A Minibinder Walk-Through: Reading the Interface with an UpxY-Family Antiterminator

Picture a phenylalanine in a surface loop, with three methionines from a binder gathered around it. That ring is the landmark of this site. It belongs to the target, an UpxY family transcription antiterminator from an Ignavibacteria bacterium; the sequence shown may be only one domain of it.

Target sequence: MKAVDNVHWFVFYTKPRWEKKIHEKLILKGLESYLPLIKTWRQWSDRKKLVEEPLFKSYIFAHVNEKGRLAVLQTEGIVRCVSFNGKIAVVPDHQIEYVKRIVEFKQENLKVVEQIHKGTRVRVISGPLEGMEGYVEYVDEDKWIVFNVEAVNHSIRVKLSKDEVIKILDAESKVESKKFHYKNIL

The binder is a minibinder of 70 residues, with two helices facing the target.

Starting design: QSPAARFMERMIRQNRRMLREVRRELREAERQGGGNEERARELREMEEDLEGNLPMMYEMYMLLMQQERQ

Folding the sequences together gives this model.
């Protein structure tokens, strides 16, 4: 004998800043939910702090049947169930996997930004200067990095986007190895 | 258009619809004045959240469309 109630992913609006609280309430009720979170650096005073924030603010996903959908709606802080063109929105399971991949992509970009600051050693990975190494002199929050290029016996300042460089790890053995490697390439 | 890109498009559209509803309710709460301060504050916070979603949603949509182009 099979249950006739199918389980689907539904999307819900929440009160602002209630996403994590609601997620915990749903878990305690035995209801499967997904709150996609992304780590974001926030500036506090003279230091940065890593915090987790909802990827989609005021939204949460729940994987439930119709009875469970109604139980989610009765949870404090839930505003309504999302609908498209008057029909309750059902998210196919594969699309939840797309959301997860988007979270991973944003997290990889965050890791690159965290690693590059004034004094960071970098290598150019694309464009006409590919393969050159140098140190970051200035990081513009908007779009590009300025650094000196060491390899040509001259100091040259180059504007490059953060996507055009990669951090060279600073372990003393790695730094020695990369310096030696750079000379061998040229 | 891929199913993932179509999903993001629908999410953007729903977020904009909700934002318009929140803004309408906020204007009404502010017009009525006293006794609605907590509701108006909550609506402003929700407006901020929904506005803040849009740049991220557009970025995700564009990335999904790029994957579609090969």
């Amino acid at each position: 004998m099979k249950a006739v109630d199918n389980v689907h992913w539904f999307v819900f609006y929440t009160k602002p800043r209630w996403e994590k609280k609601i997620h915990e309430k749903l878990i305690l009720k035995g209801l499967e939910s997904y709150l996609p979170l992304i780590k974001t650096w926030r500036q506090w005073s003279d230091r940065k702090k890593l915090v987790e924030e909802p990827l989609f603010k005021s939204y949460i996903f729940a994987h439930v049947n119709e009875k469970g959908r109604l139980a989610v709606l009765q949870t404090e802080g839930i505003v309504r169930c999302v609908s498209f063109n008057g029909k309750i929105a059902v998210v196919p399971d594969h699309q939840i996997e797309y959301v997860k991949r988007i979270v991973e992509f944003k997290q990889e970009n965050l890791k690159v930004v965290e690693q590059i600051h004034k004094g960071t050693r970098v290598r150019v990975i694309s464009g006409p200067l590919e393969g050159m190494e140098g140190y970051v002199e200035y990081v513009d929050e908007d779009k590009w990095i300025v650094f000196n290029v060491e390899a040509v016996n001259h100091s040259i300042r180059v504007k490059l986007s953060k996507d055009e460089v990669i951090k060279i790890l600073d372990a003393e053995s790695k730094v020695e190895s990369k310096k030696f490697h750079y000379k061998n390439i040229l | 258009q891929s199913p993932a890109a179509r999903f993001m498009e629908r999410m953007i559209r729903q977020n904009r619809r909700m934002l318009r509803e929140v803004r309408r309710e906020l204007r009404e709460a502010e017009r009525q004045g006293g006794g609605n301060e907590e509701r108006a504050r909550e609506l402003r916070e929700m407006e901020e959240d929904l506005e803040g979603n849009l740049p991220m949603m557009y970025e995700m949509y564009m990335l999904l469309m790029q994957q579609e182009r090969q």

The landmark is the target's Phe56, and in the starting model the binder's Met8, Met57 and Met60 all rested on it. Around it lay more greasy and aromatic surface (Tyr59, Phe84, Val91, Tyr98, Ile102) and a rim of positive charge (Lys15, Arg17, Arg80, Lys106). Binder helix 1 covered Phe84, Val91 and Tyr59, while helix 2 ran past Lys15, Pro16, Lys57 and Phe56.

Every structure and every outcome below was computed, not measured: the effects were read from predicted models, judged at the binding interface. Each round altered the best design so far, called the parent.

1. Round 1 combined Phe7Ile, Glu21Tyr and Glu59Asp. In the parent, Phe7 on helix 1 lay against the target's Val91 and Gln95, Glu21 formed a salt bridge with Arg80, and Glu59 on helix 2 formed one with Lys106. The trio was predicted to destabilize the complex severely, so the parent stayed. The model no longer settled on a trustworthy binding arrangement, leaving no new contacts to read. Tyrosine cannot offer Arg80 a negative charge, which may have contributed.

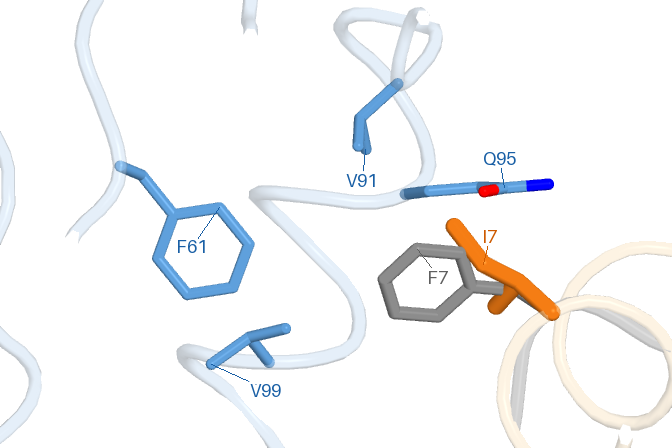
Close-up of Phe7Ile near the target's Phe61, Val91, Gln95 and Val99, with the old side chain gray, the new one orange and target residues blue. Throughout, dashed lines are the polar contacts of just the one model drawn; the text follows the consensus of the predictions, so the two can differ.

2. Round 2 paired Glu45Gly with Glu59Leu, both on helix 2. Glu45 had rested on the target's Pro16 and Arg17, and Glu59 had its salt bridge with Lys106. The double mutant underperformed the parent in silico and was dropped. The binder moved in the model; Gly45 only grazed Pro16, and Leu59 made a faint contact with Ile156. Glycine has no side chain to cover Pro16 and Arg17, a plausible part of the loss.

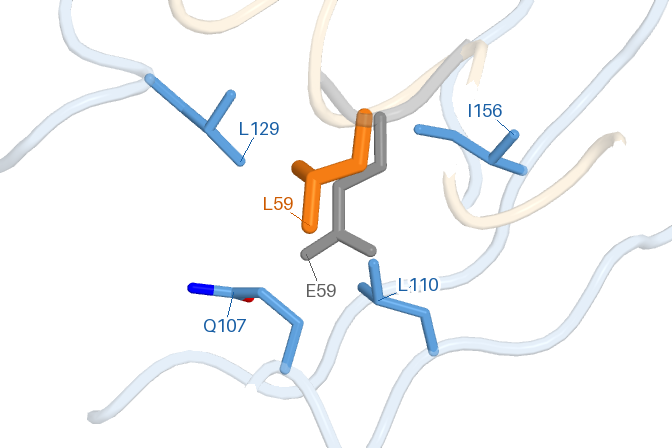
Close-up of Glu59Leu, with the target's Gln107, Leu110, Leu129 and Ile156.

3. Round 3 brought Ala4Asp, Phe7Tyr and Leu63Lys. Ala4 had touched the target's Tyr98, Phe7 had covered Val91 and Gln95, and Leu63 on helix 2 had sat against Phe105. The predicted effect was strongly negative, and the parent was kept. Again the model gave no reliable placement. A charged lysine is probably a poor partner for Phe105's greasy ring, though the three mutations cannot be separated.

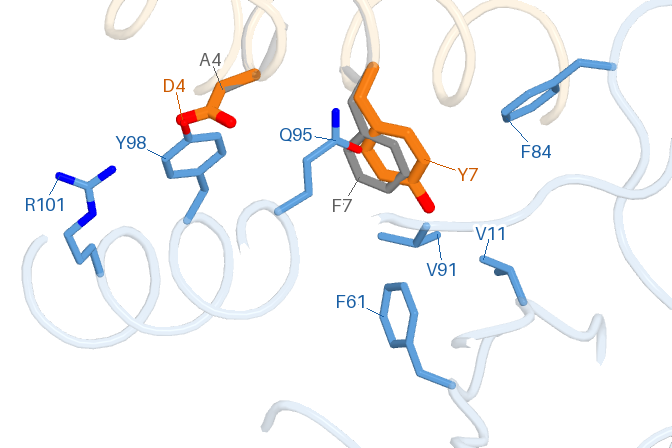
Close-up of Phe7Tyr and Ala4Asp, with the target's Val11, Phe61, Phe84, Val91, Gln95, Tyr98 and Arg101.

4. Round 4 joined Met57Gln and Leu63Arg. Met57 on helix 2 had lain across the target's Phe56 and Tyr59, and Leu63 had contacted Phe105. The pair was expected to reduce affinity by a wide margin and was not carried forward. No dependable complex emerged. Both mutations put a polar or charged group where a greasy one had met aromatic rings, which likely hurt.

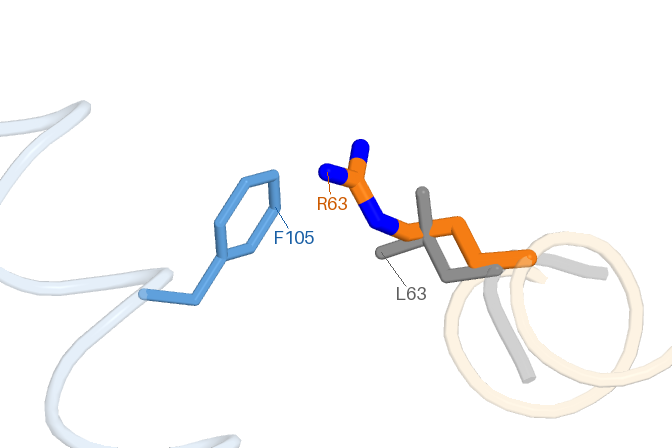
Close-up of Leu63Arg beside the target's Phe105.

5. Round 5 tried gentler swaps, Phe7Met and Leu63Ile. The parent's Phe7 still covered the target's Val91 and Gln95, and Leu63 still touched Phe105. Even so, the double mutant fell far below the parent in silico, and the parent stood. The binding arrangement was once more too uncertain to interpret. Since both replacements are greasy, lost greasiness alone is a weak explanation; methionine's lack of an aromatic ring may matter.

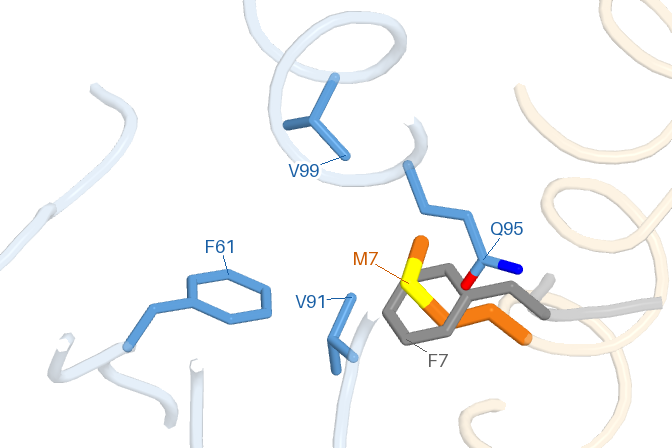
Close-up of Phe7Met, with the target's Phe61, Val91, Gln95 and Val99.

6. Round 6 made Met56Ile and Glu59Gln on helix 2. Met56 had rested on the target's Leu55 and Lys106, and Glu59 had its salt bridge with Lys106. The pair was predicted to stabilize the complex, and it became the new parent. The binder shifted: Ile56 lightly touched Leu55, Phe56 and Lys106, while Gln59 lay against Val113 and Ile166. Elsewhere, the binder's Arg16 formed a salt bridge with Glu130, and Pro55 and Tyr58 reached Ile125. These new contacts may have repaid the lost salt bridge, but neither mutation can be credited alone.

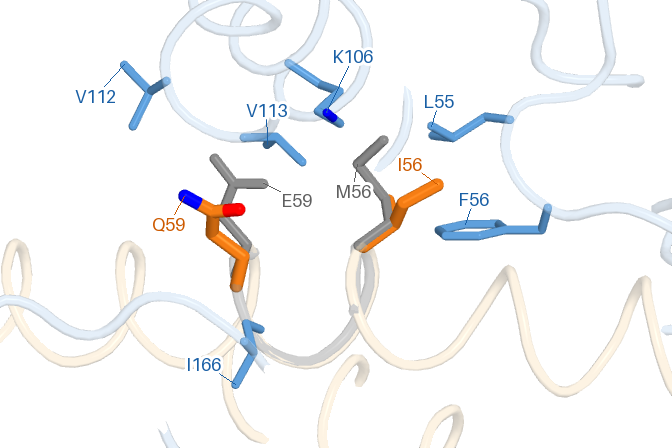
Close-up of Glu59Gln and Met56Ile, with the target's Leu55, Phe56, Lys106, Val112, Val113 and Ile166.

7. Round 7 combined Ser2Met with Gln14Ala. Ser2, in the leading loop, had no steady contact with the target. Gln14 on helix 1 lay against Val82 and Phe84, its side chain hydrogen-bonded to the backbone of Ser83, and its own backbone bonded to Tyr13. The double mutant outperformed the parent by a large margin in silico and replaced it. Ala14 kept the backbone bond and the Phe84 contact, Met11 gained Val11 and Phe84, and Asn15 settled on Tyr59, while Gln59 lost Val113. Met2 still touched nothing steadily. A small, nonpolar residue may simply suit the surface by Phe84 better than glutamine.

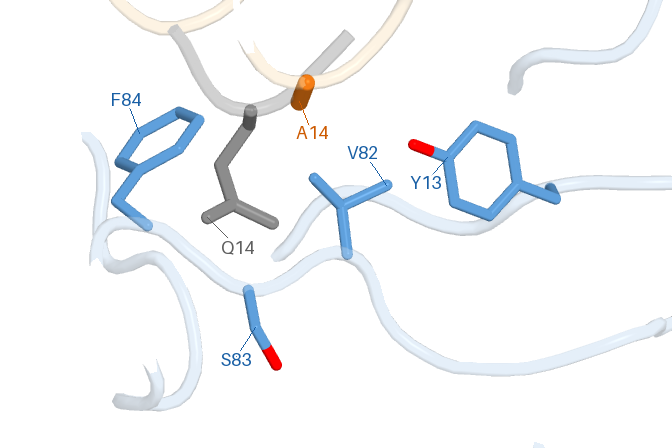
Close-up of Gln14Ala, with the target's Tyr13, Val82, Ser83 and Phe84.

8. Round 8 introduced Glu21Pro and Met60Glu. Glu21 held its salt bridge with the target's Arg80, and Met60 on helix 2 covered Phe56, Ile102 and Leu110. The predicted effect was negative, and the parent stayed. In a shifted model, Pro21 hardly met Arg80, and Glu60 made only slight contact with Tyr98, Ile102 and Lys106. Met11 traded Val11 and Phe84 for Phe56. Asn15 swapped its packing on Tyr59 for a backbone hydrogen bond, and Arg17 reached Phe84. A charged residue at 60 is likely a poor match for Phe56 and Ile102.

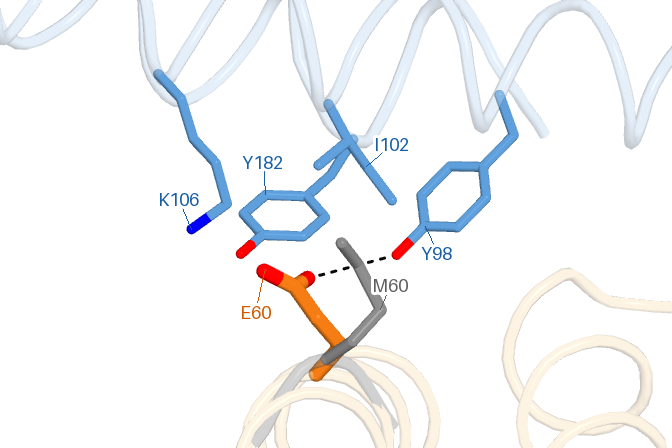
Close-up of Met60Glu, with the target's Tyr98, Ile102, Lys106 and Tyr182.

9. Round 9 carried Pro3Thr, Met11Phe and Gln66Glu. Pro3's backbone had hydrogen-bonded to the target's Gln95, Met11 on helix 1 had touched Val11, Tyr59 and Phe84, and Gln66 had no steady contact. The triple mutant was expected to enhance affinity and became the parent. Phe11 now met Val11, Phe56 and Tyr59, and Phe7 gained Phe84 and Pro92 while leaving Phe61. Thr3 only skimmed His94, Glu66 still touched nothing steadily, Met60 lost Leu110 and Leu63 lost Ile102. An aromatic side chain among Phe56 and Tyr59 is a reasonable source of the gain, though not an isolated one.

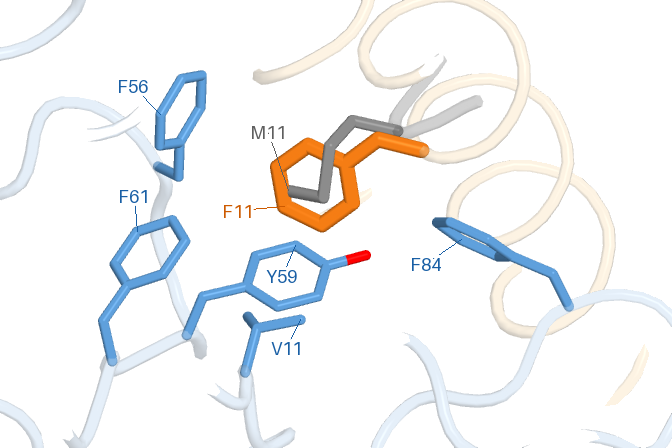
Close-up of Met11Phe, with the target's Val11, Phe56, Tyr59, Phe61 and Phe84.

10. Round 10 grouped Ala4Gln, Leu54Ile and Arg69Lys. Ala4 had brushed the target's His94 and Gln95; Leu54 and Arg69 had no steady contacts. The predicted effect was close to neutral, so the parent remained. Gln4's side chain hydrogen-bonded to the backbone of His94 and also lay on His94 and Gln95, and Ile54 reached Tyr182. Yet, as the binder shifted, Met8 exchanged Phe56 for Gln95, and Met60 gave up Ile102 while its backbone bonded to Tyr98. The gains and losses may have cancelled.

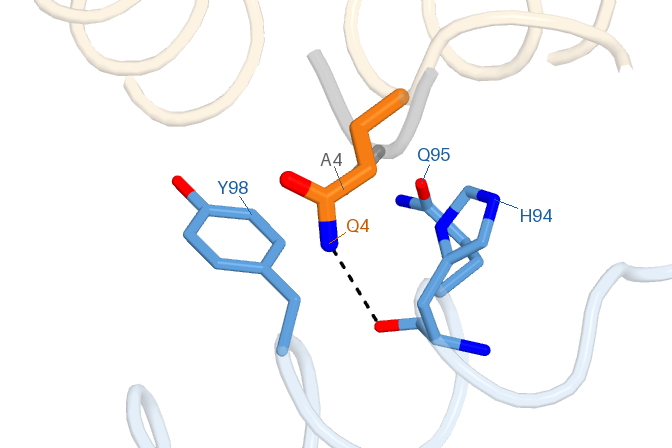
Close-up of Ala4Gln, with the target's His94, Gln95 and Tyr98.

11. Round 11 tested Glu45Asn and Tyr58Ser. Glu45 rested on the target's Pro16, while Tyr58 now had no steady contact. In silico the pair performed on a par with the parent, which was retained. Asn45 covered Pro16 and Arg17, and Ser58 touched nothing steadily. A polar side chain without charge seems able to do the modest job at 45.

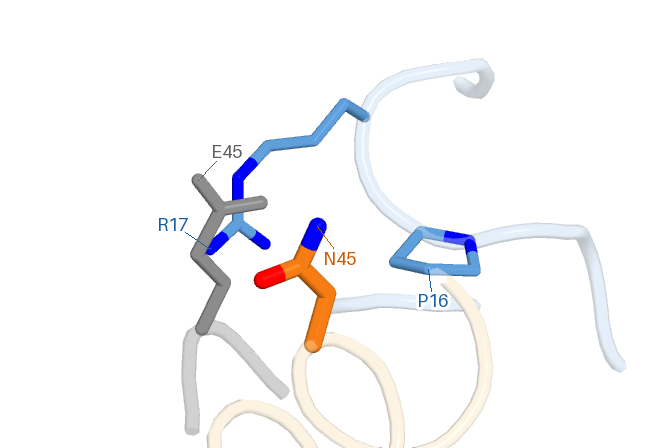
Close-up of Glu45Asn, with the target's Pro16 and Arg17.

12. Round 12 put Met8Arg and Met18Asn on helix 1. Met8 lay on the target's Phe56, and Met18 on Tyr13 and Arg80. The double mutant was predicted to destabilize the complex greatly, and it was set aside. Asn18 kept Tyr13 and hydrogen-bonded to Tyr59 and Arg80, but Arg8 lost all steady contact. The binder moved: Phe7 left Phe84 and Pro92, and Ala14 lost its backbone bond to Tyr13, despite new contacts from Phe11 to Phe61, Arg13 to Phe84 and Asp49 to Lys57. A charged residue facing Phe56 is the likelier culprit, but the two were not tested apart.

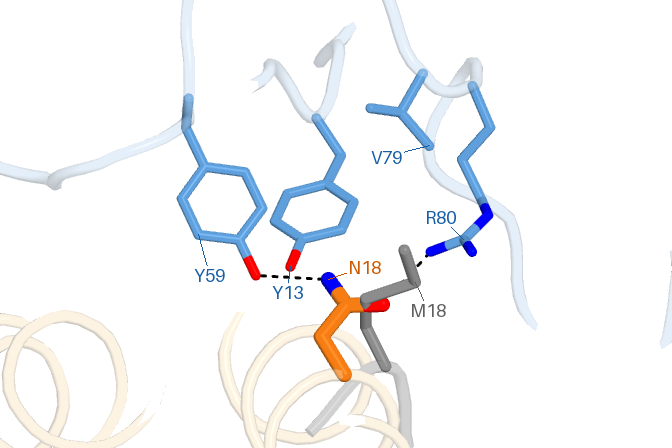
Close-up of Met18Asn, with the target's Tyr13, Tyr59, Val79 and Arg80.

13. Round 13 combined Asn15Phe and Met62Ile. Asn15 hydrogen-bonded to the target's Tyr59 and rested on it; Met62 had no steady contact. Affinity was expected to drop sharply, and the parent held its place. The model lost any convincing binding arrangement. Phenylalanine's side chain cannot replace asparagine's hydrogen bond, which may be part of the cause.

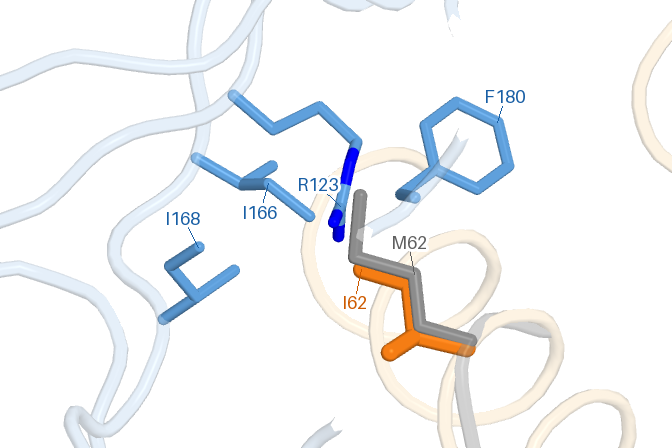
Close-up of Met62Ile, with the target's Arg123, Ile166, Ile168 and Phe180.

14. Round 14 made Met46His, Tyr58Glu and Leu64Ile on helix 2. Met46 covered the target's Tyr13, Pro16 and Ser58, Tyr58 touched nothing steadily, and Leu64 lay on Tyr98. The trio was predicted to leave binding essentially unchanged, and the parent was kept. His46 retained only Pro16, Ile64 kept Tyr98, and Glu58 stayed free of contact. New touches from Met2 to Phe84, Ala4 to Gln95 and Glu45 to Arg17 may have compensated.

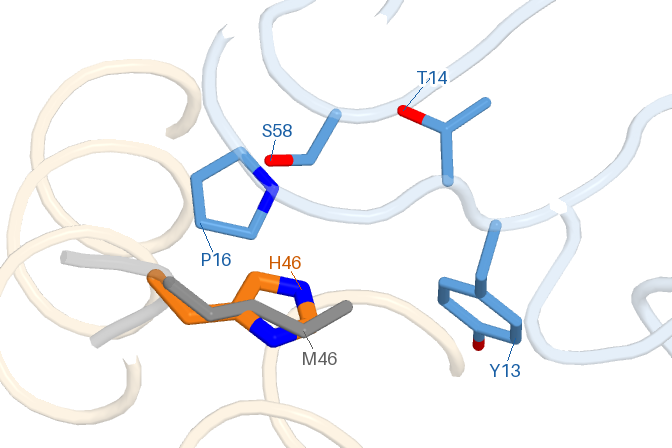
Close-up of Met46His, with the target's Tyr13, Thr14, Pro16 and Ser58.

15. Round 15 joined Phe7Asn, Glu45Thr and Arg69His. Phe7 now covered the target's Phe84, Val91, Pro92 and Gln95, Glu45 rested on Pro16, and Arg69 was uninvolved. The triple mutant underperformed the parent badly in silico and went no further. Asn7 kept only a hydrogen bond to Gln95. Thr45 met Pro16 and Arg17, and His69 touched nothing steadily. In the shifted model, Met8 lost Phe56, and Phe11 left Phe56 and Tyr59 for Phe84 and Val91. Small, polar asparagine probably could not cover the greasy patch that Phe7 had filled.

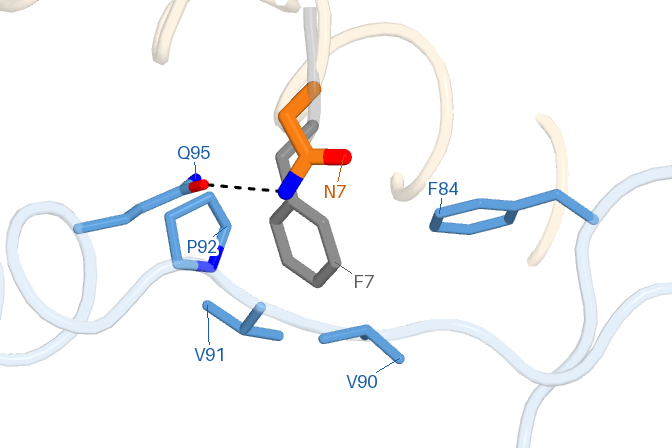
Close-up of Phe7Asn, with the target's Phe84, Val90, Val91, Pro92 and Gln95.

16. Round 16 replaced two acids on helix 2: Glu42Leu and Glu48Met. Glu42 formed a salt bridge with the target's Lys15 and also touched Pro16; Glu48 formed one with Arg17. The predicted effect was negligible, and the parent remained. Leu42 barely met Pro16, Met48 had no steady contact, and Met60 lost Ile102 as the binder shifted. The contacts do not explain why so much could be lost at so little cost.

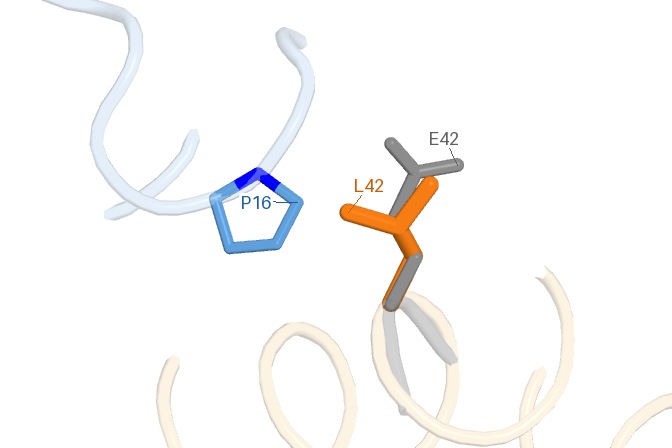
Close-up of Glu42Leu beside the target's Pro16.

17. Round 17 paired Ala4Gly with Met60Val. Ala4 brushed the target's His94 and Gln95, and Met60 covered Phe56 and Ile102. The double mutant scarcely differed from the parent in silico, so the parent stayed. Gly4 kept the same faint contacts, and Val60 held Ile102 but not Phe56. Valine is shorter than methionine yet still greasy, which may be enough here.

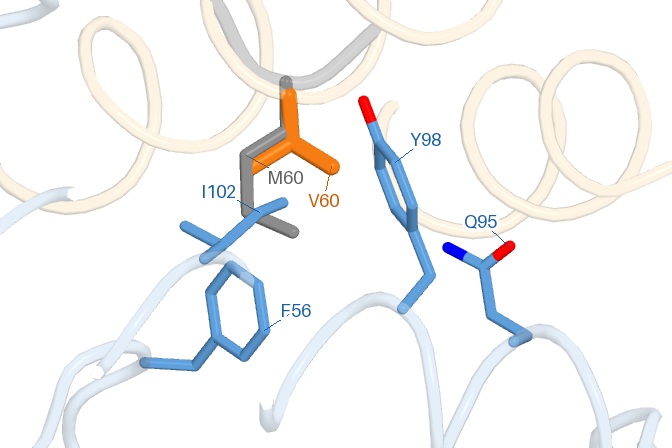
Close-up of Met60Val, with the target's Phe56, Gln95, Tyr98 and Ile102.

18. Round 18 set Met60Val beside Gln59Glu. Met60 again covered the target's Phe56 and Ile102, while Gln59 had no steady contact. The pair was expected to leave affinity about where it was, and the parent was not replaced. Glu59 formed a salt bridge with Lys106, Val60 kept both of its partners, and Leu63 gained Ile102 in a shifted model. A salt bridge at the edge may add little here.

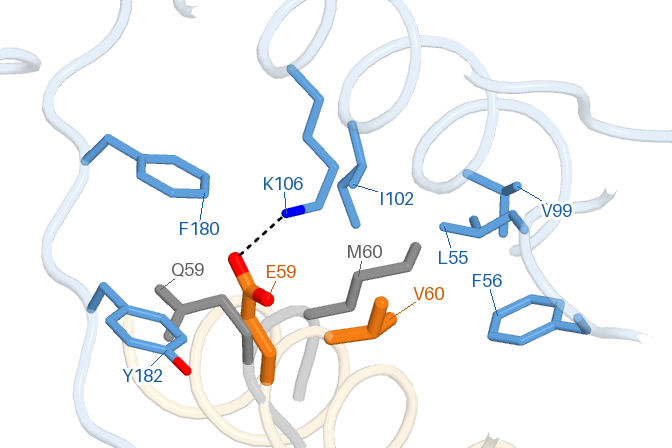
Close-up of Met60Val and Gln59Glu, with the target's Leu55, Phe56, Val99, Ile102, Lys106, Phe180 and Tyr182.

The overall best was the design that emerged from Round 9. It was predicted to outperform the starting design by a large margin, with a confidently modelled interface.

Final design: QMTAARFMERFIRANRRMLREVRRELREAERQGGGNEERARELREMEEDLEGNLPIMYQMYMLLMEQERQ

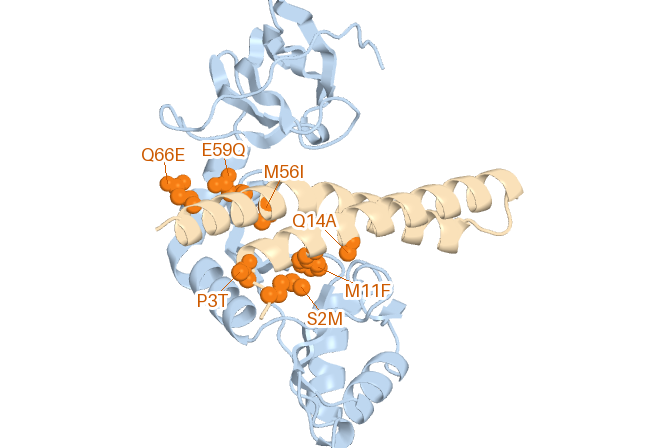
The whole final complex, target pale blue and binder pale orange, with the side chains that differ from the start as orange spheres.

What does this target want from a binder? The predictions favor a greasy, partly aromatic core on helix 1. Position 7 is the clearest case: every replacement of its phenylalanine came with a large predicted loss, though always alongside other mutations. Phenylalanine at 11 and alanine at 14 both arrived in improved designs and fit the surface around Phe56, Tyr59 and Phe84. Position 8 appears to want a greasy residue against Phe56, and asparagine at 15 suits Tyr59.

On helix 2, the predictions favor methionine at 57 and a greasy residue at 60, where valine was tolerated and glutamate came with a loss. Leucine at 63 is best left alone, though its replacements were never tested by themselves. Positions 4, 45 and 46 look more forgiving, but aspartate at 4 and glycine at 45 both appeared in losing combinations.

Charge deserves a measured view. Glutamate at 21 matches Arg80, and both designs that lost it fared worse. The acids at 42 and 48 also pair with the basic rim, yet removing them together cost little, and position 59 did well without one. The main thing to avoid is placing charged or strongly polar side chains against the aromatic and greasy centre of the site.